# Shaping a minibinder against a GyrI-like protein

The target is a GyrI-like small molecule binding domain-containing protein from Spirochaetales. Its site is a largely hydrophobic helix face flanked by more polar loops.

Target sequence: MAFSIKILTLYKDLNFSTDSNIETDKNERLEIYKNGVSKHNMSPALDEYLKDGIQCGFALPKDSTAKADYAIKAGKYFFVQGDLKKDNINEAAEALWLESIWQEQTLDMDTVYVRYINEDNHEAFQIFRKVAAN

Starting binder, 90 residues long: MTEEEIRRLKMVELAVLNSDKFFSEYQELAKEYGVKSNVTKDLFLALVISIIEGDVSSIMEIYDKMSNDEIIVAEEAIKKILSELRKEVN

Folding the sequences together gives this model.
């Protein structure tokens, strides 16, 4: 396993906007994947529902007063990052899911957040899956 | 071998030794969830071992032979099994 899985806590929402008239960070983009529970809840075949991602636009600055269209909500997450050009995003998602089984945690079955970061010609993907409330 | 690798090897050995017990636990859980399972003991044991070893390719192959309902029940059962195995090896 080549991926480093982390458990992290977001203390504030990470906010995004699709509005082209609002100031956003074009280096930070979000996609949201739904319907994982019914078809891909624990399955390594994440590839199917990653095709139907909701395009959630670009990150709002931390001090922005603009309305967010989408957010990665505050909460506890399993997290993995990979290199968009060198790593397979589906393998990263599988590793994240397997780590949740190994850690005896239940992940949210509905939503997968994928954030893309572009920093100085290095493109990264980040997968967030929320620890389910029990 | 690292201590973690030794622990995982011991967990595999215990999973094999207790395979009848663990499979019965899966079957009881499947019954509780109303899931008609066609998972065999050998397939379930292979899944437990593959998860302990972190062998994603083997897990994917096994899941292709299981329904979504069977997978949900199996993962819940395996989380309990992992907890039990960790107690036995520590």
């Amino acid at each position: 396993m080549a991926f480093s899985i982390k458990i992290l806590t977001l203390y504030k929402d990470l906010n995004f906007s699709t509005d082209s008239n609002i100031e956003t960070d074009k280096n930070e983009r979000l996609e949201i994947y739904k319907n994982g529970v019914s078809k891909h809840n624990m399955s390594p075949a994440l590839d199917e529902y990653l095709k139907d991602g909701i395009q959630c636009g670009f990150a709002l600055p931390k001090d922005s007063t603009a309305k967010a269209d989408y957010a990665i909500k505050a909460g506890k997450y399993f997290f993995v990052q990979g290199d968009l050009k060198k790593d397979n995003i589906n393998e990263a998602a599988e590793a994240l899911w397997l780590e949740s089984i190994w850690q005896e945690q239940t992940l949210d079955m509905d939503t997968v957040y994928v954030r893309y970061i572009n920093e100085d010609n290095h493109e990264a993907f980040q997968i967030f899956r929320k620890v389910a409330a029990n | 071998m690292t201590e973690e690798e030794i622990r995982r090897l011991k967990m595999v050995e215990l999973a094999v030794l207790n395979s009848d017990k663990f499979f019965s636990e899966y079957q009881e859980l499947a019954k509780e969830y109303g899931v008609k399972s066609n998972v065999t003991k050998d397939l379930f044991l292979a899944l437990v071992i593959s998860i302990i070893e972190g062998d994603v390719s083997s897990i994917m192959e096994i899941y292709d032979k299981m329904s979504n309902d069977e997978i949900i029940v199996a993962e819940e059962a395996i989380k309990k099994i992992l907890s039990e195995l960790r107690k036995e090896v520590n």

The target helix presents Glu94, Trp97, Leu98, Ile101 and Trp102, with nearby loop stretches from Lys39 to Pro44 and from Glu104 to Thr106. Initially, the binder's helix 1 meets Trp102, helix 2 meets Leu98 and Ile101, helix 3 covers the Glu94 end, and helix 4 reaches from Trp97 to Thr106.

All structures and outcomes here come from computed predictions, not from measurements. Mutations are always in the binder, and each mutant is made from, and compared with, the best design so far.

## The polar rim and the surrounding scaffold

What happens with M60R in helix 3 and K79S in helix 4?

Predicted affinity decreases, so the starting design stays. Met60 rests against the target's Pro44 and Glu94, while Lys79 lies along Ile101 and Glu104 and hydrogen-bonds to Thr106 and the Gln105 backbone. The mutant cannot be placed reliably on the target. Serine is probably too short to keep lysine's bonds, but either mutation could be responsible.

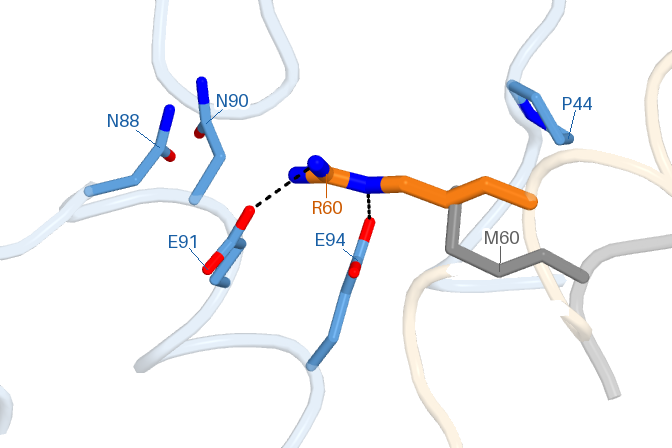
M60R near target Pro44, Glu91 and Glu94, with the old side chain in gray, the new one in orange and target residues in blue. The close-ups each come from a single predicted structure, whose polar contacts are dashed; some don't hold up in repeat predictions, and the text doesn't count them.

How does R86M in helix 4 fare?

It is predicted to be deleterious and is dropped. Arg86 leans on the target's Trp102, hydrogen-bonds to its backbone and forms a salt bridge with Glu104. The mutant's position is uncertain, but methionine offers neither a charge nor a side-chain hydrogen-bond donor, which suggests that those polar links matter.

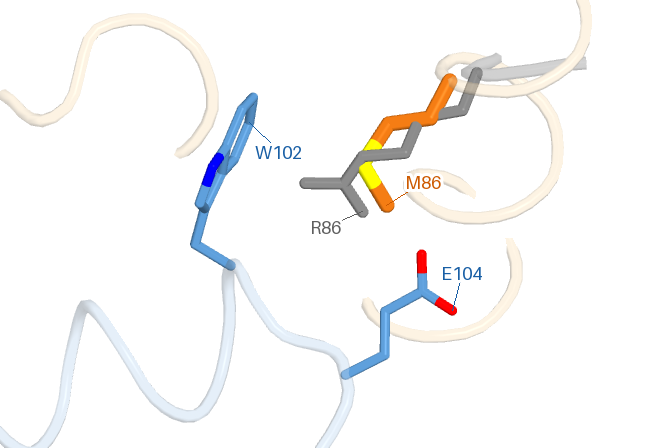
R86M beside target Trp102 and Glu104, with the mutant laid onto the earlier design's pose.

What do Y33L in helix 1 and D64S in helix 3 do?

Together they are predicted to boost binding, and both are carried forward. One swaps an aromatic ring for an aliphatic chain and the other removes a negative charge. Neither position touches the target consistently before or after, so the contacts do not explain the gain.

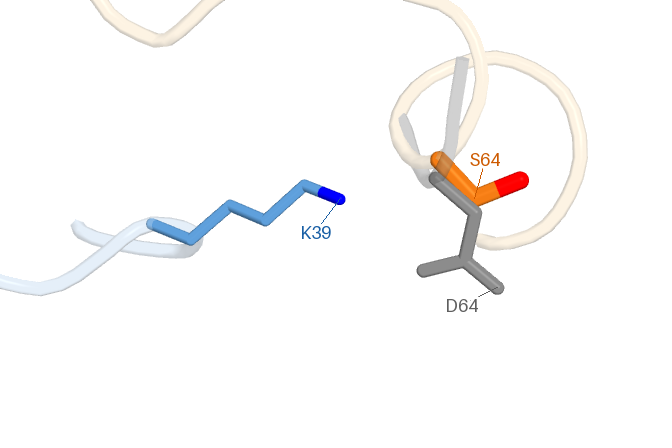
D64S shown with target Lys39.

## Around the target's Ile101 and Trp102

What if helix 4 takes both I71L and L82F?

Predicted affinity decreases sharply, and neither is kept. Ile71 only grazes the target's Lys39, whereas Leu82 nestles against Ile101 and Trp102. No dependable arrangement emerges for the mutant. A rigid phenyl ring may crowd the space that leucine fills, though its effect cannot be separated from that of I71L.

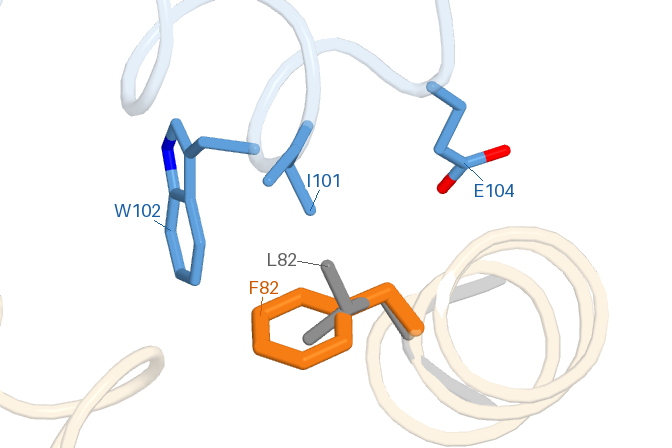
L82F superimposed on the earlier pose, with target Ile101, Trp102 and Glu104.

How does R8Y in helix 1 combine with E75F in helix 4?

The pair is predicted to be highly damaging and is discarded. Beforehand, Arg8 lies against the target's Trp102 and Glu75 against Ile101; afterwards, the binder's placement is unclear. Both mutations replace a flexible, charged side chain with a bulky ring, which may fit poorly even beside hydrophobic partners.

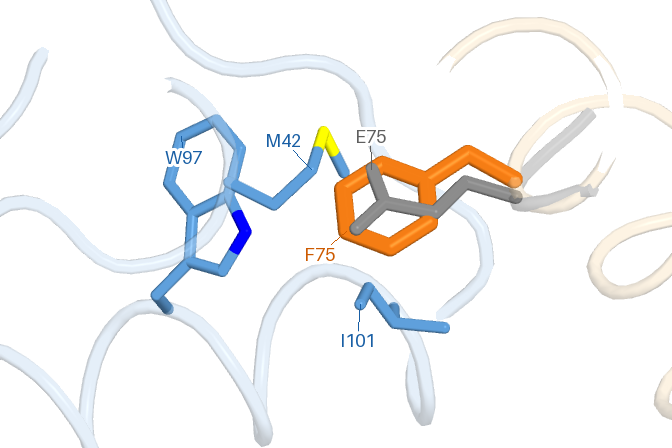
E75F overlaid on the earlier pose, with target Met42, Trp97 and Ile101.

What does R8K do on its own?

It is predicted to diminish binding, so Arg8 stays. Lys8 keeps the positive charge and still contacts the target's Trp102. Arginine's flat guanidinium group may suit the indole ring better than lysine's compact amine does, and charge alone seems insufficient here.

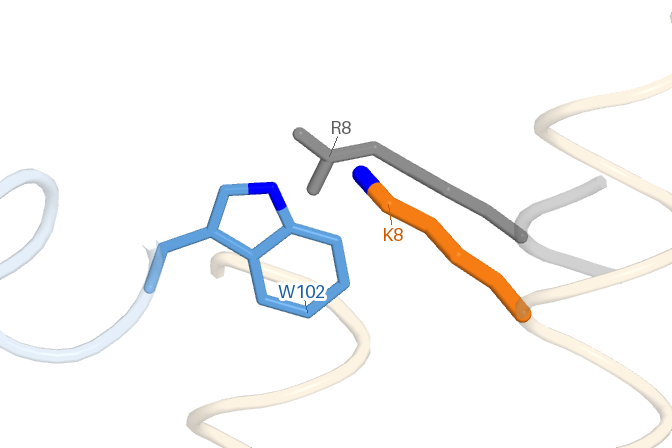
R8K next to target Trp102.

What comes of introducing methionines through R8M and I71M?

Predicted affinity decreases steeply, and the mutant is set aside. The mutations alter Arg8's contact with the target's Trp102 and Ile71's faint touch on Lys39, leaving no trustworthy model of the complex. A cost from losing arginine would agree with R8K, but I71M may contribute too.

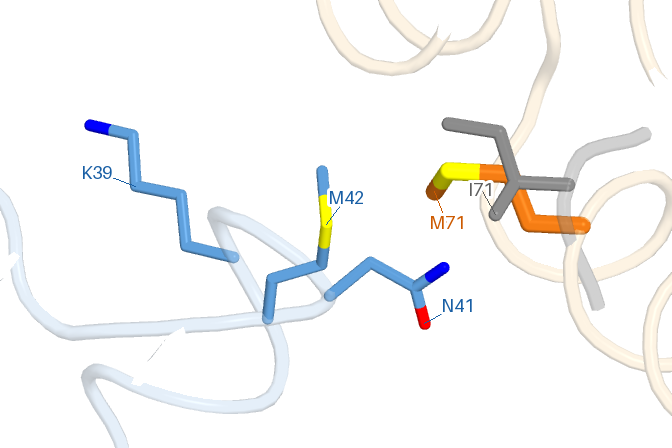
I71M with target Lys39, Asn41 and Met42.

What is the effect of R8E together with S64D?

It is predicted to be strongly deleterious, so Arg8 and Ser64 remain. R8E reverses the charge beside the target's Trp102, and an electron-rich ring face generally prefers cations to carboxylates. S64D restores the starting residue at a position with no lasting target contact, possibly undoing some of the earlier gain. The mutant's own contacts are unresolved.

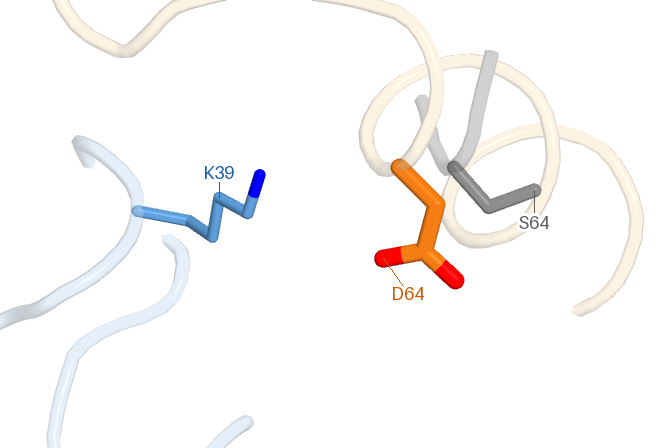
S64D shown with target Lys39.

## The hydrophobic face and the Glu104 loop

How does the binder respond to F23H in helix 1 and I51V in helix 2?

Predicted affinity increases, making this the best design so far. Position 23 has no persistent target contact with either residue. Ile51 sits against the target's Leu98 and Ile101, while the smaller Val51 merely brushes them and Trp102. Looser contact does not obviously explain a gain, and neither mutation can be credited alone.

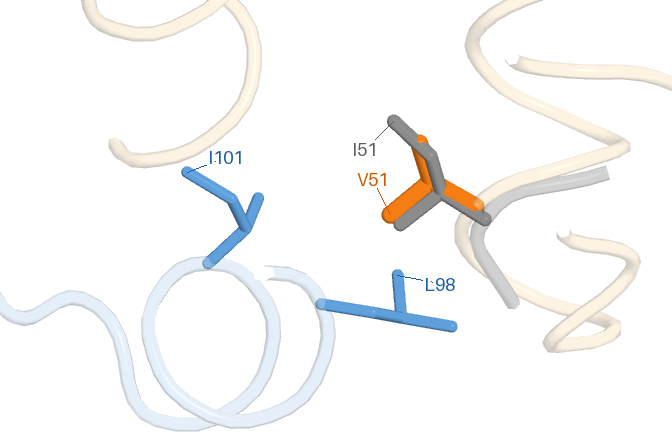
I51V facing target Leu98 and Ile101.

What happens when R8K is paired with L82E?

The combination is predicted to diminish binding greatly and is not kept. Arg8 and Leu82 both meet the target's Trp102, with Leu82 also reaching Ile101, but the mutant has no well-defined placement. R8K alone was less costly in an earlier design, so putting a carboxylate against this hydrophobic patch probably adds to the harm.

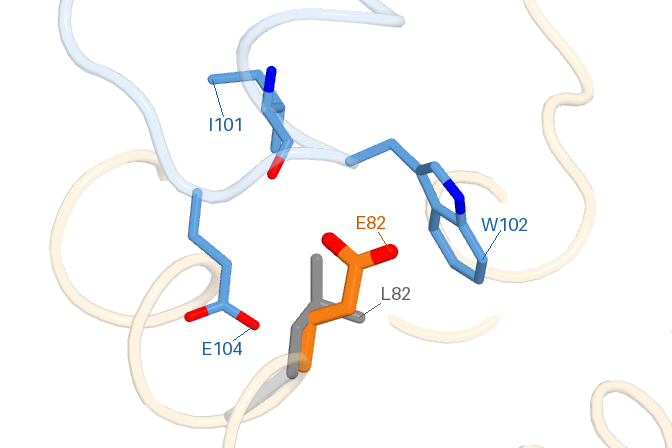
L82E laid onto the earlier pose, with target Ile101, Trp102 and Glu104.

What about M11F in helix 1 with K79R in helix 4?

This mutant is predicted to be severely damaging and is dropped. Met11 rests on the target's Trp102, and Lys79 runs along Glu104 and hydrogen-bonds to Thr106. Where their replacements would sit is uncertain. Hydrophobicity and charge are preserved, so the bulkier shape of one or both is a plausible cause.

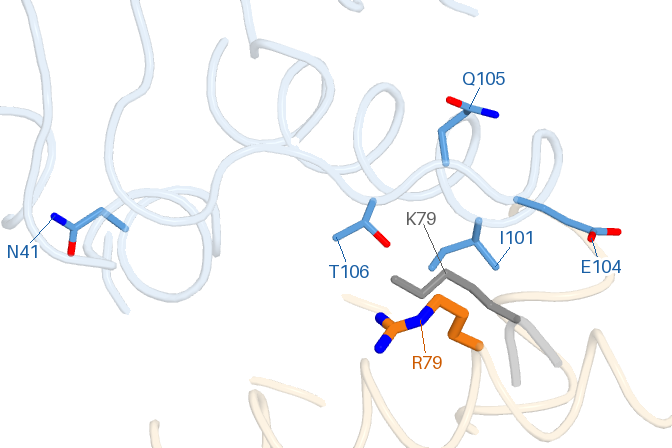
K79R among target Ile101, Glu104, Gln105 and Thr106.

Where do R8E in helix 1 and E76L in helix 4 lead?

Predicted affinity decreases markedly, and neither is retained. Arg8 contacts the target's Trp102, whereas Glu76 only skims Thr106, and the mutant settles into no convincing position. Both mutants containing R8E fare poorly, which casts suspicion on the charge reversal without isolating it.

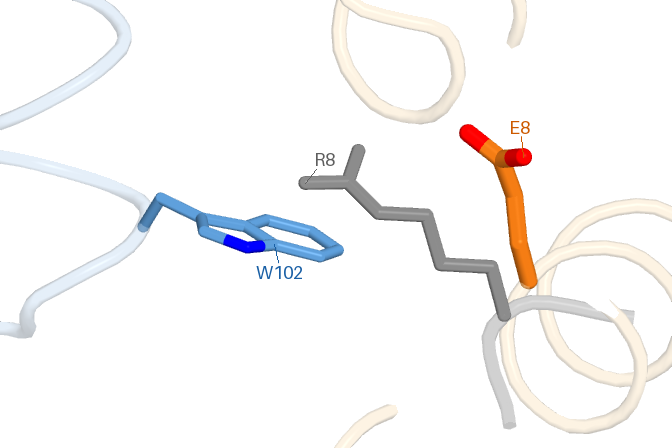
R8E beside target Trp102.

## The target's Lys39 loop and Trp97

What do the helix 4 mutations N68Y and I72W change?

They are predicted to be neutral, and the best design so far stands. Asn68 contacts the target's Ser38, while Tyr68 just grazes His40. Ile72 meets Lys39 and His40, while Trp72 keeps only His40. The larger rings appear to find little extra to hold on this polar loop.

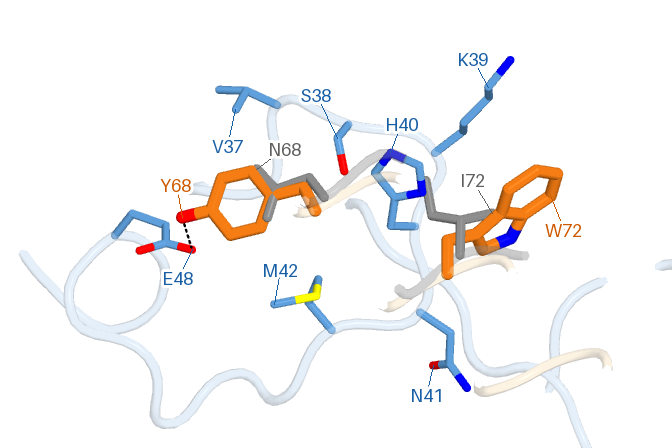
N68Y and I72W alongside target Ser38, Lys39, His40 and Met42.

How do E4R in helix 1 and Y63F in helix 3 turn out?

They are predicted to diminish binding and are left behind. Glu4 lightly touches the target's Trp102, but Arg4 finds no regular partner. Phe63 lacks tyrosine's hydroxyl yet keeps its contacts with Met42 and Trp97.

Elsewhere, the binder's Arg8 parts from Trp102, Leu82 parts from Ile101, and the Ser83 backbone loses its hydrogen bond to Glu104. A small shift across the interface may explain the result, though either mutation could cause it.

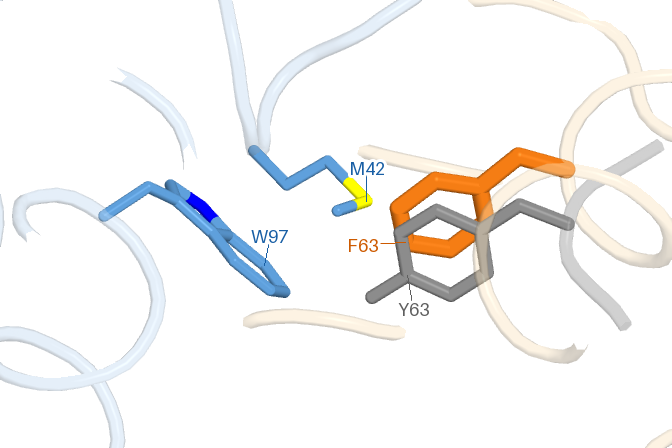
Y63F with target Met42 and Trp97.

What does V51F do in helix 2?

It is predicted to be advantageous and joins the best design so far. Val51 hardly reaches the target's Leu98, Ile101 and Trp102, whereas Phe51 presses against Trp97, Leu98 and Ile101. The ring probably covers this hydrophobic face more fully.

The binder's Val56 also gains contact with Leu98, and Ser83 gains a hydrogen bond to Glu104. In exchange, Arg8 leaves Trp102, and Glu75 gives up its hydrogen bond to Trp97 and its close fit with Ile101.

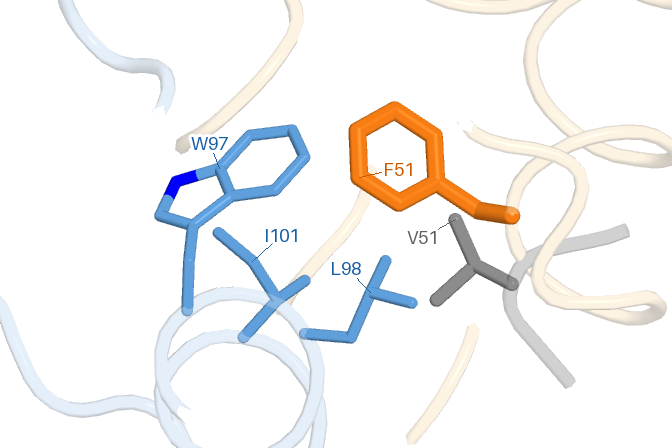
V51F facing target Trp97, Leu98 and Ile101.

## Along the binder's helix 4

What follows from the adjacent mutations L82V and S83R?

Predicted affinity decreases substantially, so both are discarded. Leu82 lies against the target's Trp102, and Ser83 sits close to Glu104 and hydrogen-bonds to it. The mutant complex is too uncertain to read. Valine is shorter and less favorable in helices, and arginine may be too large for serine's place despite complementing the charge of Glu104.

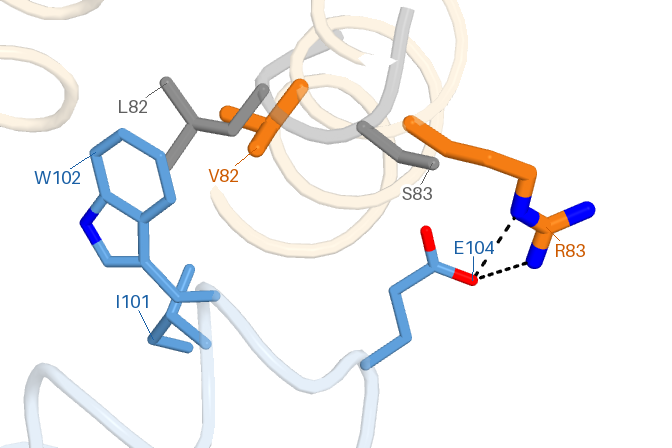
L82V and S83R near target Ile101, Trp102 and Glu104.

What does the charge reversal E84K bring?

It is predicted to be tolerated, with no clear benefit, and is not adopted. Neither Glu84 nor Lys84 stays in contact with the target, which probably explains the indifference to charge. Elsewhere, the binder's Ile72 gains contact with His40, while Ser83 loses its hydrogen bond to Glu104.

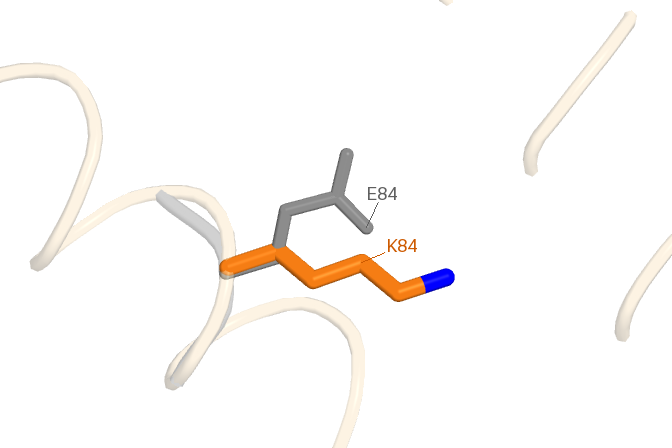
E84K, with no target residue close enough to be drawn.

How does the design fare with I72Q and E75A?

The pair is predicted to be very deleterious and is not kept. Ile72 rests against the target's Met42, and Glu75 lightly touches Met42, Trp97 and Ile101. The mutant has no reliable orientation. Since tryptophan was tolerated at 72 alongside N68Y, that position may prefer a hydrophobic side chain, but trimming Glu75 could matter just as much.

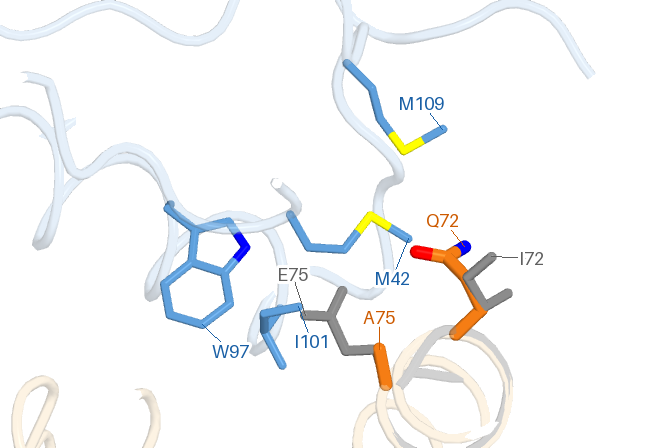
I72Q and E75A superimposed on the earlier pose, with target Met42, Trp97 and Ile101.

## The interface as a whole

The overall best design is the V51F mutant, which differs from the start by F23H, Y33L, I51F (by way of valine) and D64S. Its predicted binding is far better than the starting design's, although confidence in the modelled interface is only moderate.

Final sequence: MTEEEIRRLKMVELAVLNSDKFHSEYQELAKELGVKSNVTKDLFLALVISFIEGDVSSIMEIYSKMSNDEIIVAEEAIKKILSELRKEVN

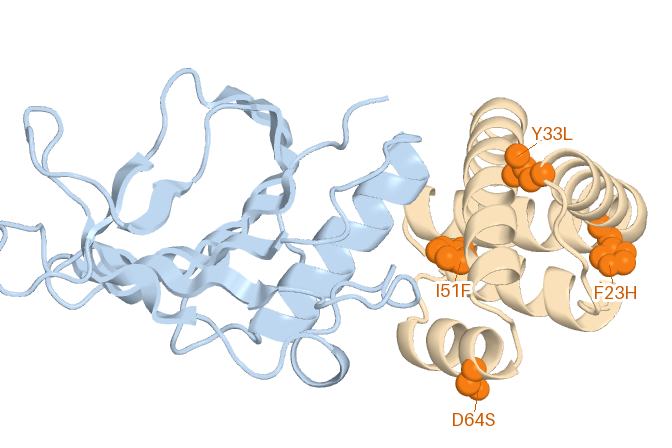
The whole final complex, with the target in pale blue, the binder in pale orange and side chains that differ from the start as orange spheres.

What does this target want from a binder?

The predictions favor hydrophobic cover for the target helix. The clearest case is an aromatic ring at binder position 51, against Trp97, Leu98 and Ile101. Around it, the binder's Val56 meets Glu94 and Leu98, while Ile59, Met60 and Tyr63 gather on Trp97. Met11 and Leu82 give the target's Trp102 nonpolar, non-aromatic partners, and Ile72 does the same for Met42.

At the rim, they favor keeping the binder's polar side chains: Lys79 reaching Glu104 and Thr106, a small Ser83 hydrogen-bonding to Glu104, and Arg86 beside Trp102. Arginine is also the safest choice at binder position 8, although its contact with Trp102 is absent from the final model.

The predictions argue against methionine at binder position 86 and lysine at 8. With less certainty, because the mutations came in pairs, they also disfavor negative charge at 8 or 82, resizing Leu82, replacing Lys79 or Glu75, adding bulk at 11 or 83, and making 72 polar.